On this surface one tryptophan stands out: a broad, flat, greasy side chain on a helix, open to whatever a binder lays against it. It belongs to the target, a bacterial macro domain-containing protein.

Target sequence: MPYSIVVKQGNLLNEETDFIVNASNTKLILGSGVSMAFKRHCGIELQNEMNSVLKYIKGGLIQGDVVATSSGGANNFKYSLHVAVMNYNKGVKHNEKKPTIDIIKKALQNIENYLFWYAKNKSDTMKLVLPLMGCGVGELDKTDVIHLYKNFFQRHIDMDCEVVIYGYSFEDYNQIRKILEEK

Starting binder, a 67-residue minibinder: DIDEELEEFFKKFKEFYKTIDKSEESKEIFGNVLLFELFRIFNENDYSDPDEVYDLAKSFLKKLERE

Predicted complex (target, then binder):
Amino acid sequence: MPYSIVVKQGNLLNEETDFIVNASNTKLILGSGVSMAFKRHCGIELQNEMNSVLKYIKGGLIQGDVVATSSGGANNFKYSLHVAVMNYNKGVKHNEKKPTIDIIKKALQNIENYLFWYAKNKSDTMKLVLPLMGCGVGELDKTDVIHLYKNFFQRHIDMDCEVVIYGYSFEDYNQIRKILEEK
Amino acid sequence: DIDEELEEFFKKFKEFYKTIDKSEESKEIFGNVLLFELFRIFNENDYSDPDEVYDLAKSFLKKLERE
């Protein structure tokens, strides 16, 4: 069955859900854009856990990698999925810090692997919440990312999963909704 | 060969498990790192069967809890 797709406007951190995607970076640093909202909502506990996980990943992260943690100090969701969208590794040139569409596609594939892992023992619908990854500091074209999401989440999968795509602004929400509703 | 890579991977992670406290929080963190590295190995070898990853991780965790 394909994913069940819902579009919402506002702060994705207010959704009561299983998984919220954090558009992060290769150093897993909370502190800019959407990830600052994660720091405020989930507390220092989230950053501490992210640091602990990164410490045990040999070779560090590359763009498109996804790391799971708890929600830190938050009460409304179970797991954070941190996507290495920006490349903040040492020696990376300024123009090489930003993602590509292929990097976001890789991230979606990695997110799906985590969903399968957690879905193995659940009888209920899984629920994933995500933003337009890479469209802020990453400067990706929102239309390109929304088309990627449409193509990815229309695929047949062997689990029952709802995906909630958040547009921060009303304009973003409308753009997402219009592209997803096109035939 | 993926079999040799997996054997070396699990040997390393057995030692890693000895270094953590055994709180539920620390076990969850360990599980997340285990999944990350195992998926990386499978992706690099063009295996895409999530069930196989799940089965390998579950079997390994079960062995660790037996000590």

That tryptophan is W117. Near it on the target lie Y114 and F116, then a greasy strand, V66 to A68, with the acidic D65 at its edge. Y56 and I57 form another nonpolar patch, and E49 adds a negative charge.

The binder's helix 2 did most of the work. F36 packed among target I57, L61, D65, V66 and V67, while R40 paired its positive charge with D65. L35 on helix 2, with Y54 and A57 on helix 3, covered W117.

Every structure and every outcome here was computed, not measured, so treat all talk of binding as a model's forecast. All changes were made in the binder, and each step was compared with the baseline, the best design so far.

## Step 1: F16->L/F36->N

F16, on helix 1, packed on target Y56. F36, mid-helix 2, filled the greasy patch around L61 and V67. The pair was predicted to be severely damaging, and the baseline stayed as it was. The model settled on no trustworthy placement, so there were no new contacts to read. A likely reason is that asparagine is too polar for the nonpolar surroundings of position 36.

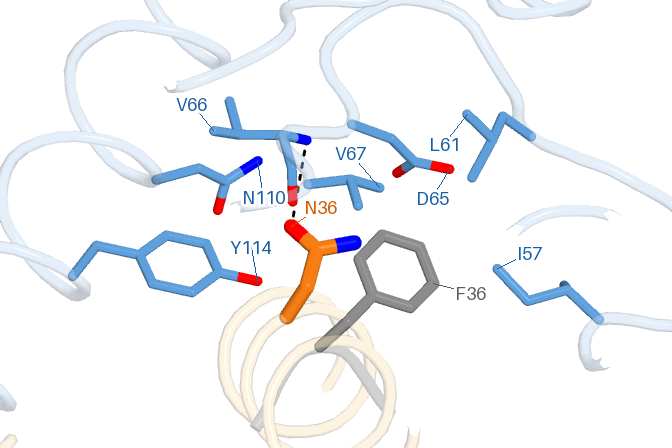
Binder F36->N, with the old side chain in gray, the new one in orange and target residues I57, L61, D65, V66, V67, N110 and Y114 in blue. Only one of the repeated predictions is pictured each time, with dashes for its possible hydrogen bonds; a bond that most other predictions lack is treated as absent in the text.

## Step 2: I20->V/V33->A

I20, in the loop before helix 2, had no steady contact with the target. V33, on helix 2, packed on target V53 and Y56. Predicted affinity increased, and both changes went into the baseline. V20 now reached Y56 and A33 kept its hold there, while neighboring I29 and F30 also packed on that tyrosine. The smaller alanine probably let its neighbors settle closer, though the two changes were not separated.

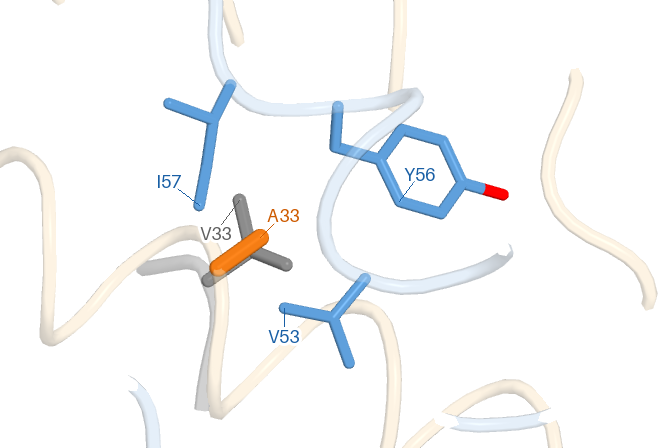
Binder V33->A beside target V53, Y56 and I57.

## Step 3: F13->M/A33->I

F13, on helix 1, only grazed target Y56, and the new A33 packed on it. This pair was predicted to bind far worse, so neither change was kept. I33 packed on V53 instead of Y56, M13 found no steady contact, and V20 lost Y56 as well. Isoleucine's extra bulk may have pushed the helix off its tyrosine.

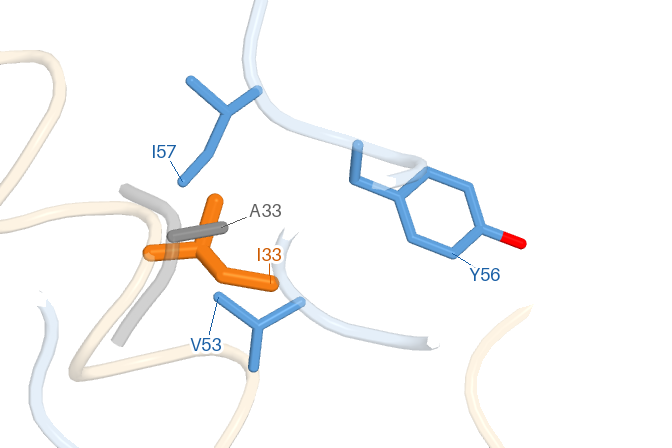
Binder A33->I beside target V53, Y56 and I57.

## Step 4: F30->L/A57->T

F30, on helix 2, packed on target Y56, and A57, on helix 3, packed on W117. Together the changes were predicted to be helpful, and both joined the baseline. L30 and T57 touched the same target residues as before, and L35 regained contact with Y114. That is a small difference, and the contacts alone do not really explain the gain.

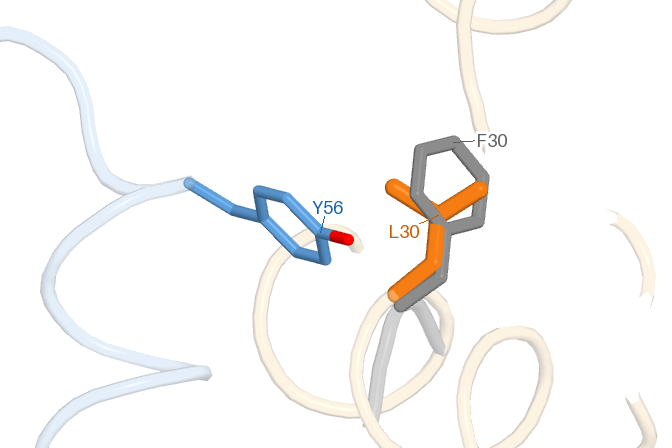
Binder F30->L against target Y56.

## Step 5: F36->A/N43->Y

F36 still filled its greasy patch on the target. N43, further along helix 2, hydrogen-bonded to target N110. The prediction was strongly harmful, and the baseline did not move. No dependable pose came back. Alanine is nonpolar but small, so the patch was probably left underfilled, although the tyrosine may share the blame.

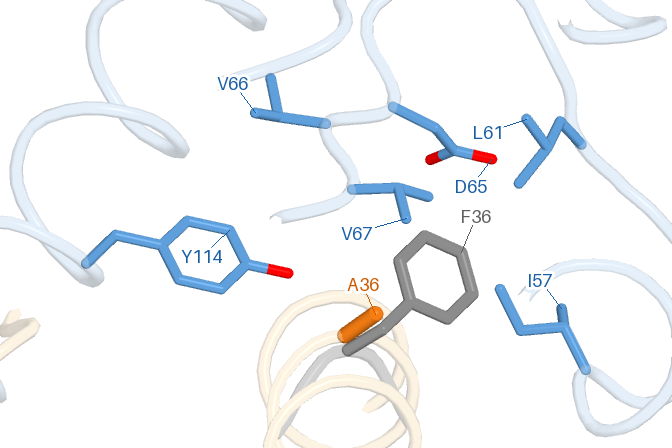
Binder F36->A laid onto the earlier design's pose, with target I57, L61, D65, V66, V67 and Y114.

## Step 6: E37->S/Y54->F

E37, on helix 2, hydrogen-bonded to the backbone of target K58. Y54, on helix 3, packed on W117 and K120. Predicted affinity decreased sharply, and both changes were dropped. S37 made only glancing contact with Y56 and I57. F54 actually touched more of the target, adding N113 and F116, but N43 lost its bond to N110 and F39 lost Y114. These contacts do not account for so large a drop.

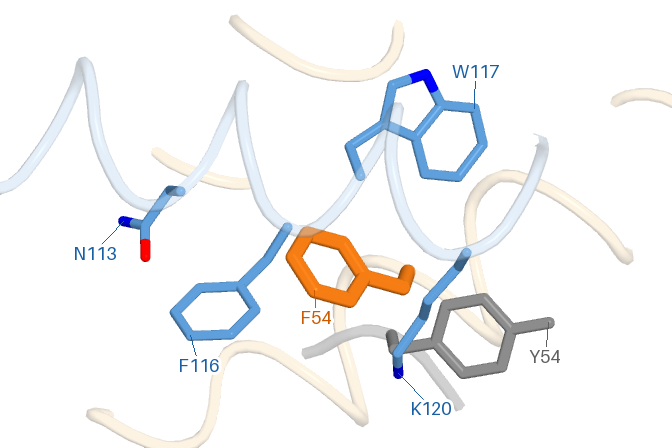
Binder Y54->F, with the old binder laid onto the new pose, near target N113, F116, W117 and K120.

## Step 7: S26->N/Y54->R

S26, at the start of helix 2, barely met target Y56, while Y54 lay on W117 and K120. The pair was predicted to be tolerated, with affinity about level, so the baseline was left alone. N26 hydrogen-bonded to Y56, and R54 packed on F116 and W117, but binder D51 lost its salt bridge with K120. Gains and losses seem to have roughly cancelled.

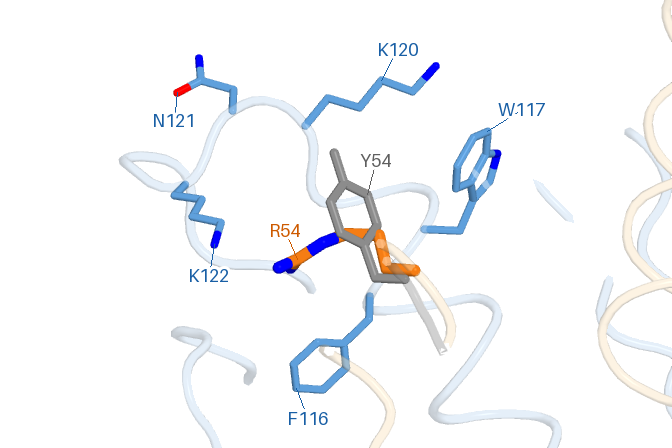
Binder Y54->R near target F116, W117, K120, N121 and K122.

## Step 8: P50->V/V53->N

Both residues sit on helix 3: P50 packed on target E112 and F116, V53 on N113. This version was predicted to bind worse, and the baseline held. V50 kept F116 but lost E112, and N53 had no steady contact at all. Swapping a greasy side chain for a polar one at 53 probably cost some packing.

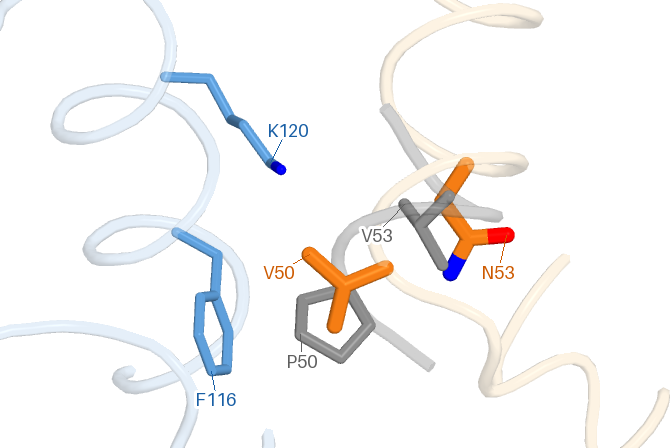
Binder P50->V and V53->N, with the old binder laid onto the new pose, near target F116 and K120.

## Step 9: L30->E/R40->A

L30 packed on target Y56. R40, on helix 2, hydrogen-bonded to the backbones of K58 and G60 and formed a salt bridge with D65. The combination was predicted to be heavily damaging and was not carried forward. The model gave no placement worth trusting. Most likely, D65 was left without a partner while a new negative charge replaced a greasy contact.

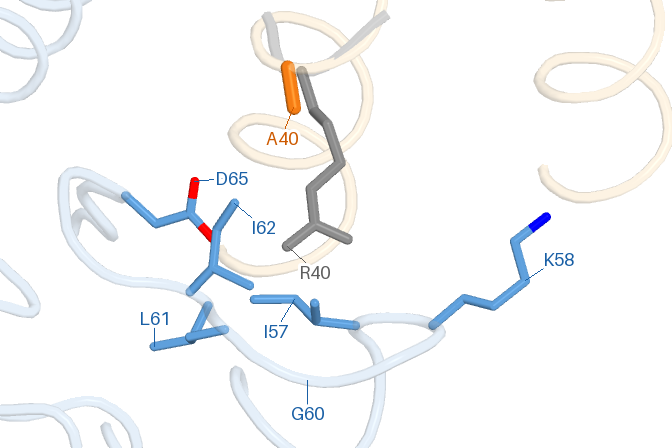
Binder R40->A laid onto the earlier design's pose, with target I57, K58, G60, L61, I62 and D65.

## Step 10: F36->A/T57->A

F36 was in its patch around target L61 and V67, and T57 packed on W117. Far weaker binding was predicted, and the baseline stayed. The binder shifted to a different pose: A36 landed on A68 and T69, and A57 had no steady contact. Losing bulk at two contact points may have loosened its grip on the original site.

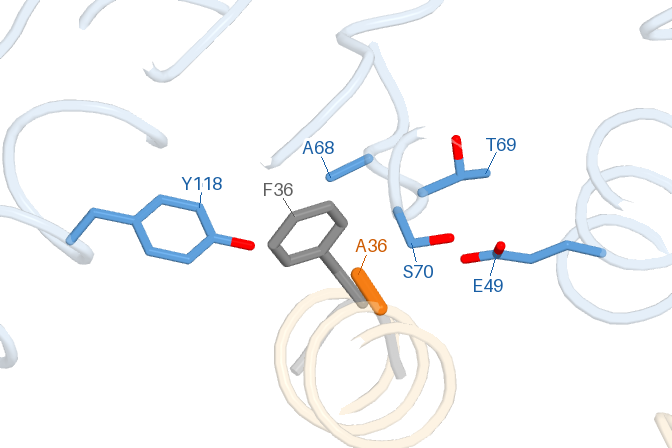
Binder F36->A, with the old binder laid onto the new pose, near target E49, A68, T69, S70 and Y118.

## Step 11: F39->L/T57->Y

F39, on helix 2, packed on target N113 and Y114, and T57 on W117. The two changes together were predicted to be very harmful, so neither was adopted. Yet L39 and Y57 touched the same target residues as their predecessors. Elsewhere, N32 lost its hydrogen bond to Y118, and P50 and D51 lost packing. Nothing in that list clearly explains the size of the fall.

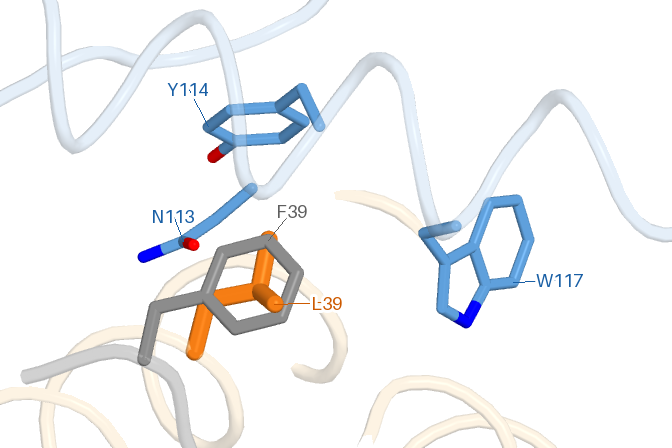
Binder F39->L near target N113, Y114 and W117.

## Step 12: A33->W/N43->H

A33 packed on target Y56, and N43 hydrogen-bonded to N110. Predicted affinity dropped a long way, and the baseline was unchanged. Once more no reliable pose emerged. Tryptophan is probably far too large for the space alanine occupied, though histidine's part is unknown.

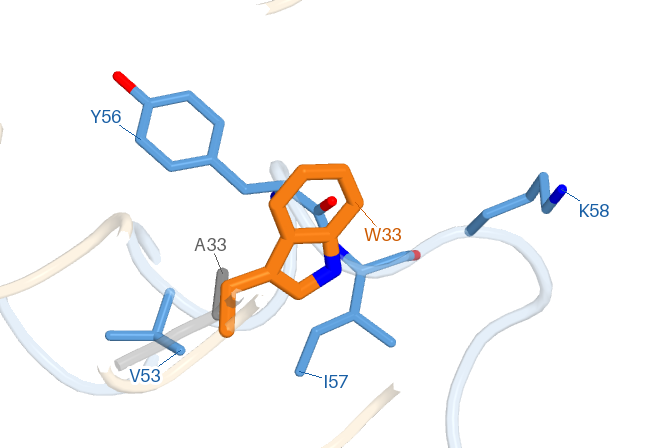
Binder A33->W laid onto the earlier design's pose, with target V53, Y56, I57 and K58.

## Step 13: A33->S/F36->E

A33 still lay on target Y56, and F36 among I57, L61, D65 and V67. The pair was predicted to be profoundly damaging, and the baseline kept both old residues. The model could not place this binder with confidence. Glutamate probably did much of the harm, bringing a negative charge to a greasy patch that already borders acidic D65.

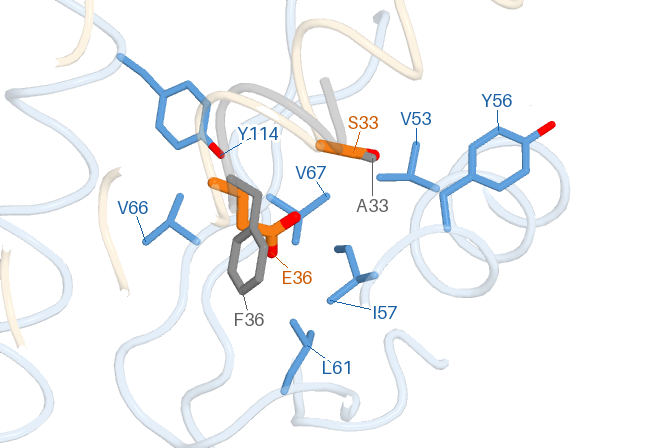
Binder F36->E and A33->S laid onto the earlier design's pose, with target V53, Y56, I57, L61, V66, V67 and Y114.

## Step 14: I29->Y/N32->Q

I29, on helix 2, packed on target S52, V53 and Y56. N32 packed on A68, hydrogen-bonded to its backbone, and also bonded to Y118. The result was predicted to be harmful, and neither change was kept. Y29 added E49 to its contacts, and Q32 kept Y118 but lost the bond to A68's backbone. That lost bond may be part of the cost.

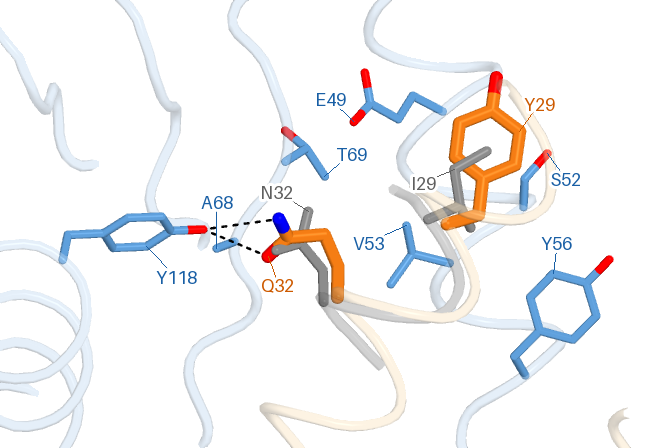
Binder I29->Y and N32->Q near target E49, S52, V53, Y56, A68, T69 and Y118.

## Step 15: K12->Y/F36->Y

K12, on helix 1, sat close to target K58, positive near positive, while F36 filled its usual patch. Predicted affinity was essentially unchanged, so the baseline stood. Y12 packed on K58. Y36 kept all of F36's contacts and hydrogen-bonded to D65, but R40 lost its bonds and its salt bridge there. Tyrosine's aromatic ring probably preserved the packing, while its polar end partly replaced the arginine.

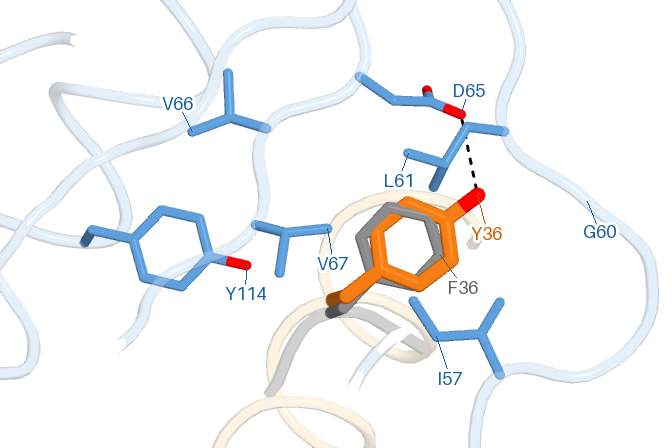
Binder F36->Y near target I57, G60, L61, D65, V66, V67 and Y114.

## Step 16: N32->F/F36->A

N32 held target A68 and Y118 with hydrogen bonds, and F36 packed on I57, L61, D65 and V67. This pair was predicted to be advantageous, and both changes entered the baseline. F32 packed on V53, A68, T69 and Y79. A36 kept V67, and its backbone hydrogen-bonded to Y114. The new aromatic ring probably made up for the one lost at 36.

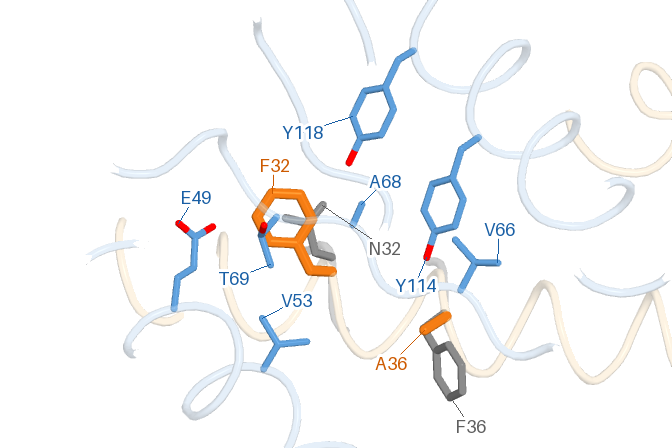
Binder N32->F and F36->A near target E49, V53, V66, A68, T69, Y114 and Y118.

## The final design

The baseline after step 16 was the overall best, predicted to bind far better than the start. It carries I20->V, F30->L, N32->F, V33->A, F36->A and A57->T.

Final binder: DIDEELEEFFKKFKEFYKTVDKSEESKEILGFALLAELFRIFNENDYSDPDEVYDLTKSFLKKLERE

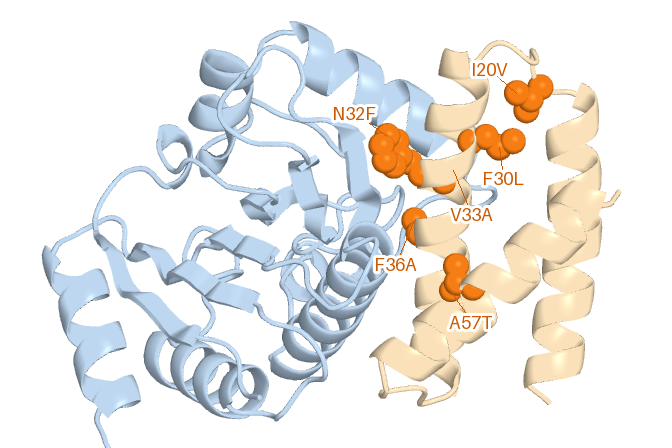
The whole final complex, target in pale blue and binder in pale orange, with side chains that differ from the start as orange spheres.

## What this target wants from a binder

The predictions favor a mostly greasy helix 2. Against target Y56, they favored alanine at 33, with isoleucine, tryptophan and serine all faring far worse, though always alongside another change. Leucine suited position 30.

Along the strand, the predictions favor one large aromatic side chain at 32 or 36. Alanine at 36 failed twice beside other changes and succeeded only with phenylalanine at 32. Tyrosine was tolerated at 36, while asparagine and glutamate there came with large losses.

Arginine at 40 is the natural match for D65, but its removal was tested only together with L30->E. Asparagine at 43 bonds to N110, and both versions that replaced it did badly, again in company.

Around W117, threonine at 57 looks better supported than alanine or tyrosine, and position 54 accepted arginine. Valine at 53 seems preferable to asparagine. Above all, the predictions advise against putting negative charge near D65, or bulk where helix 2 meets Y56.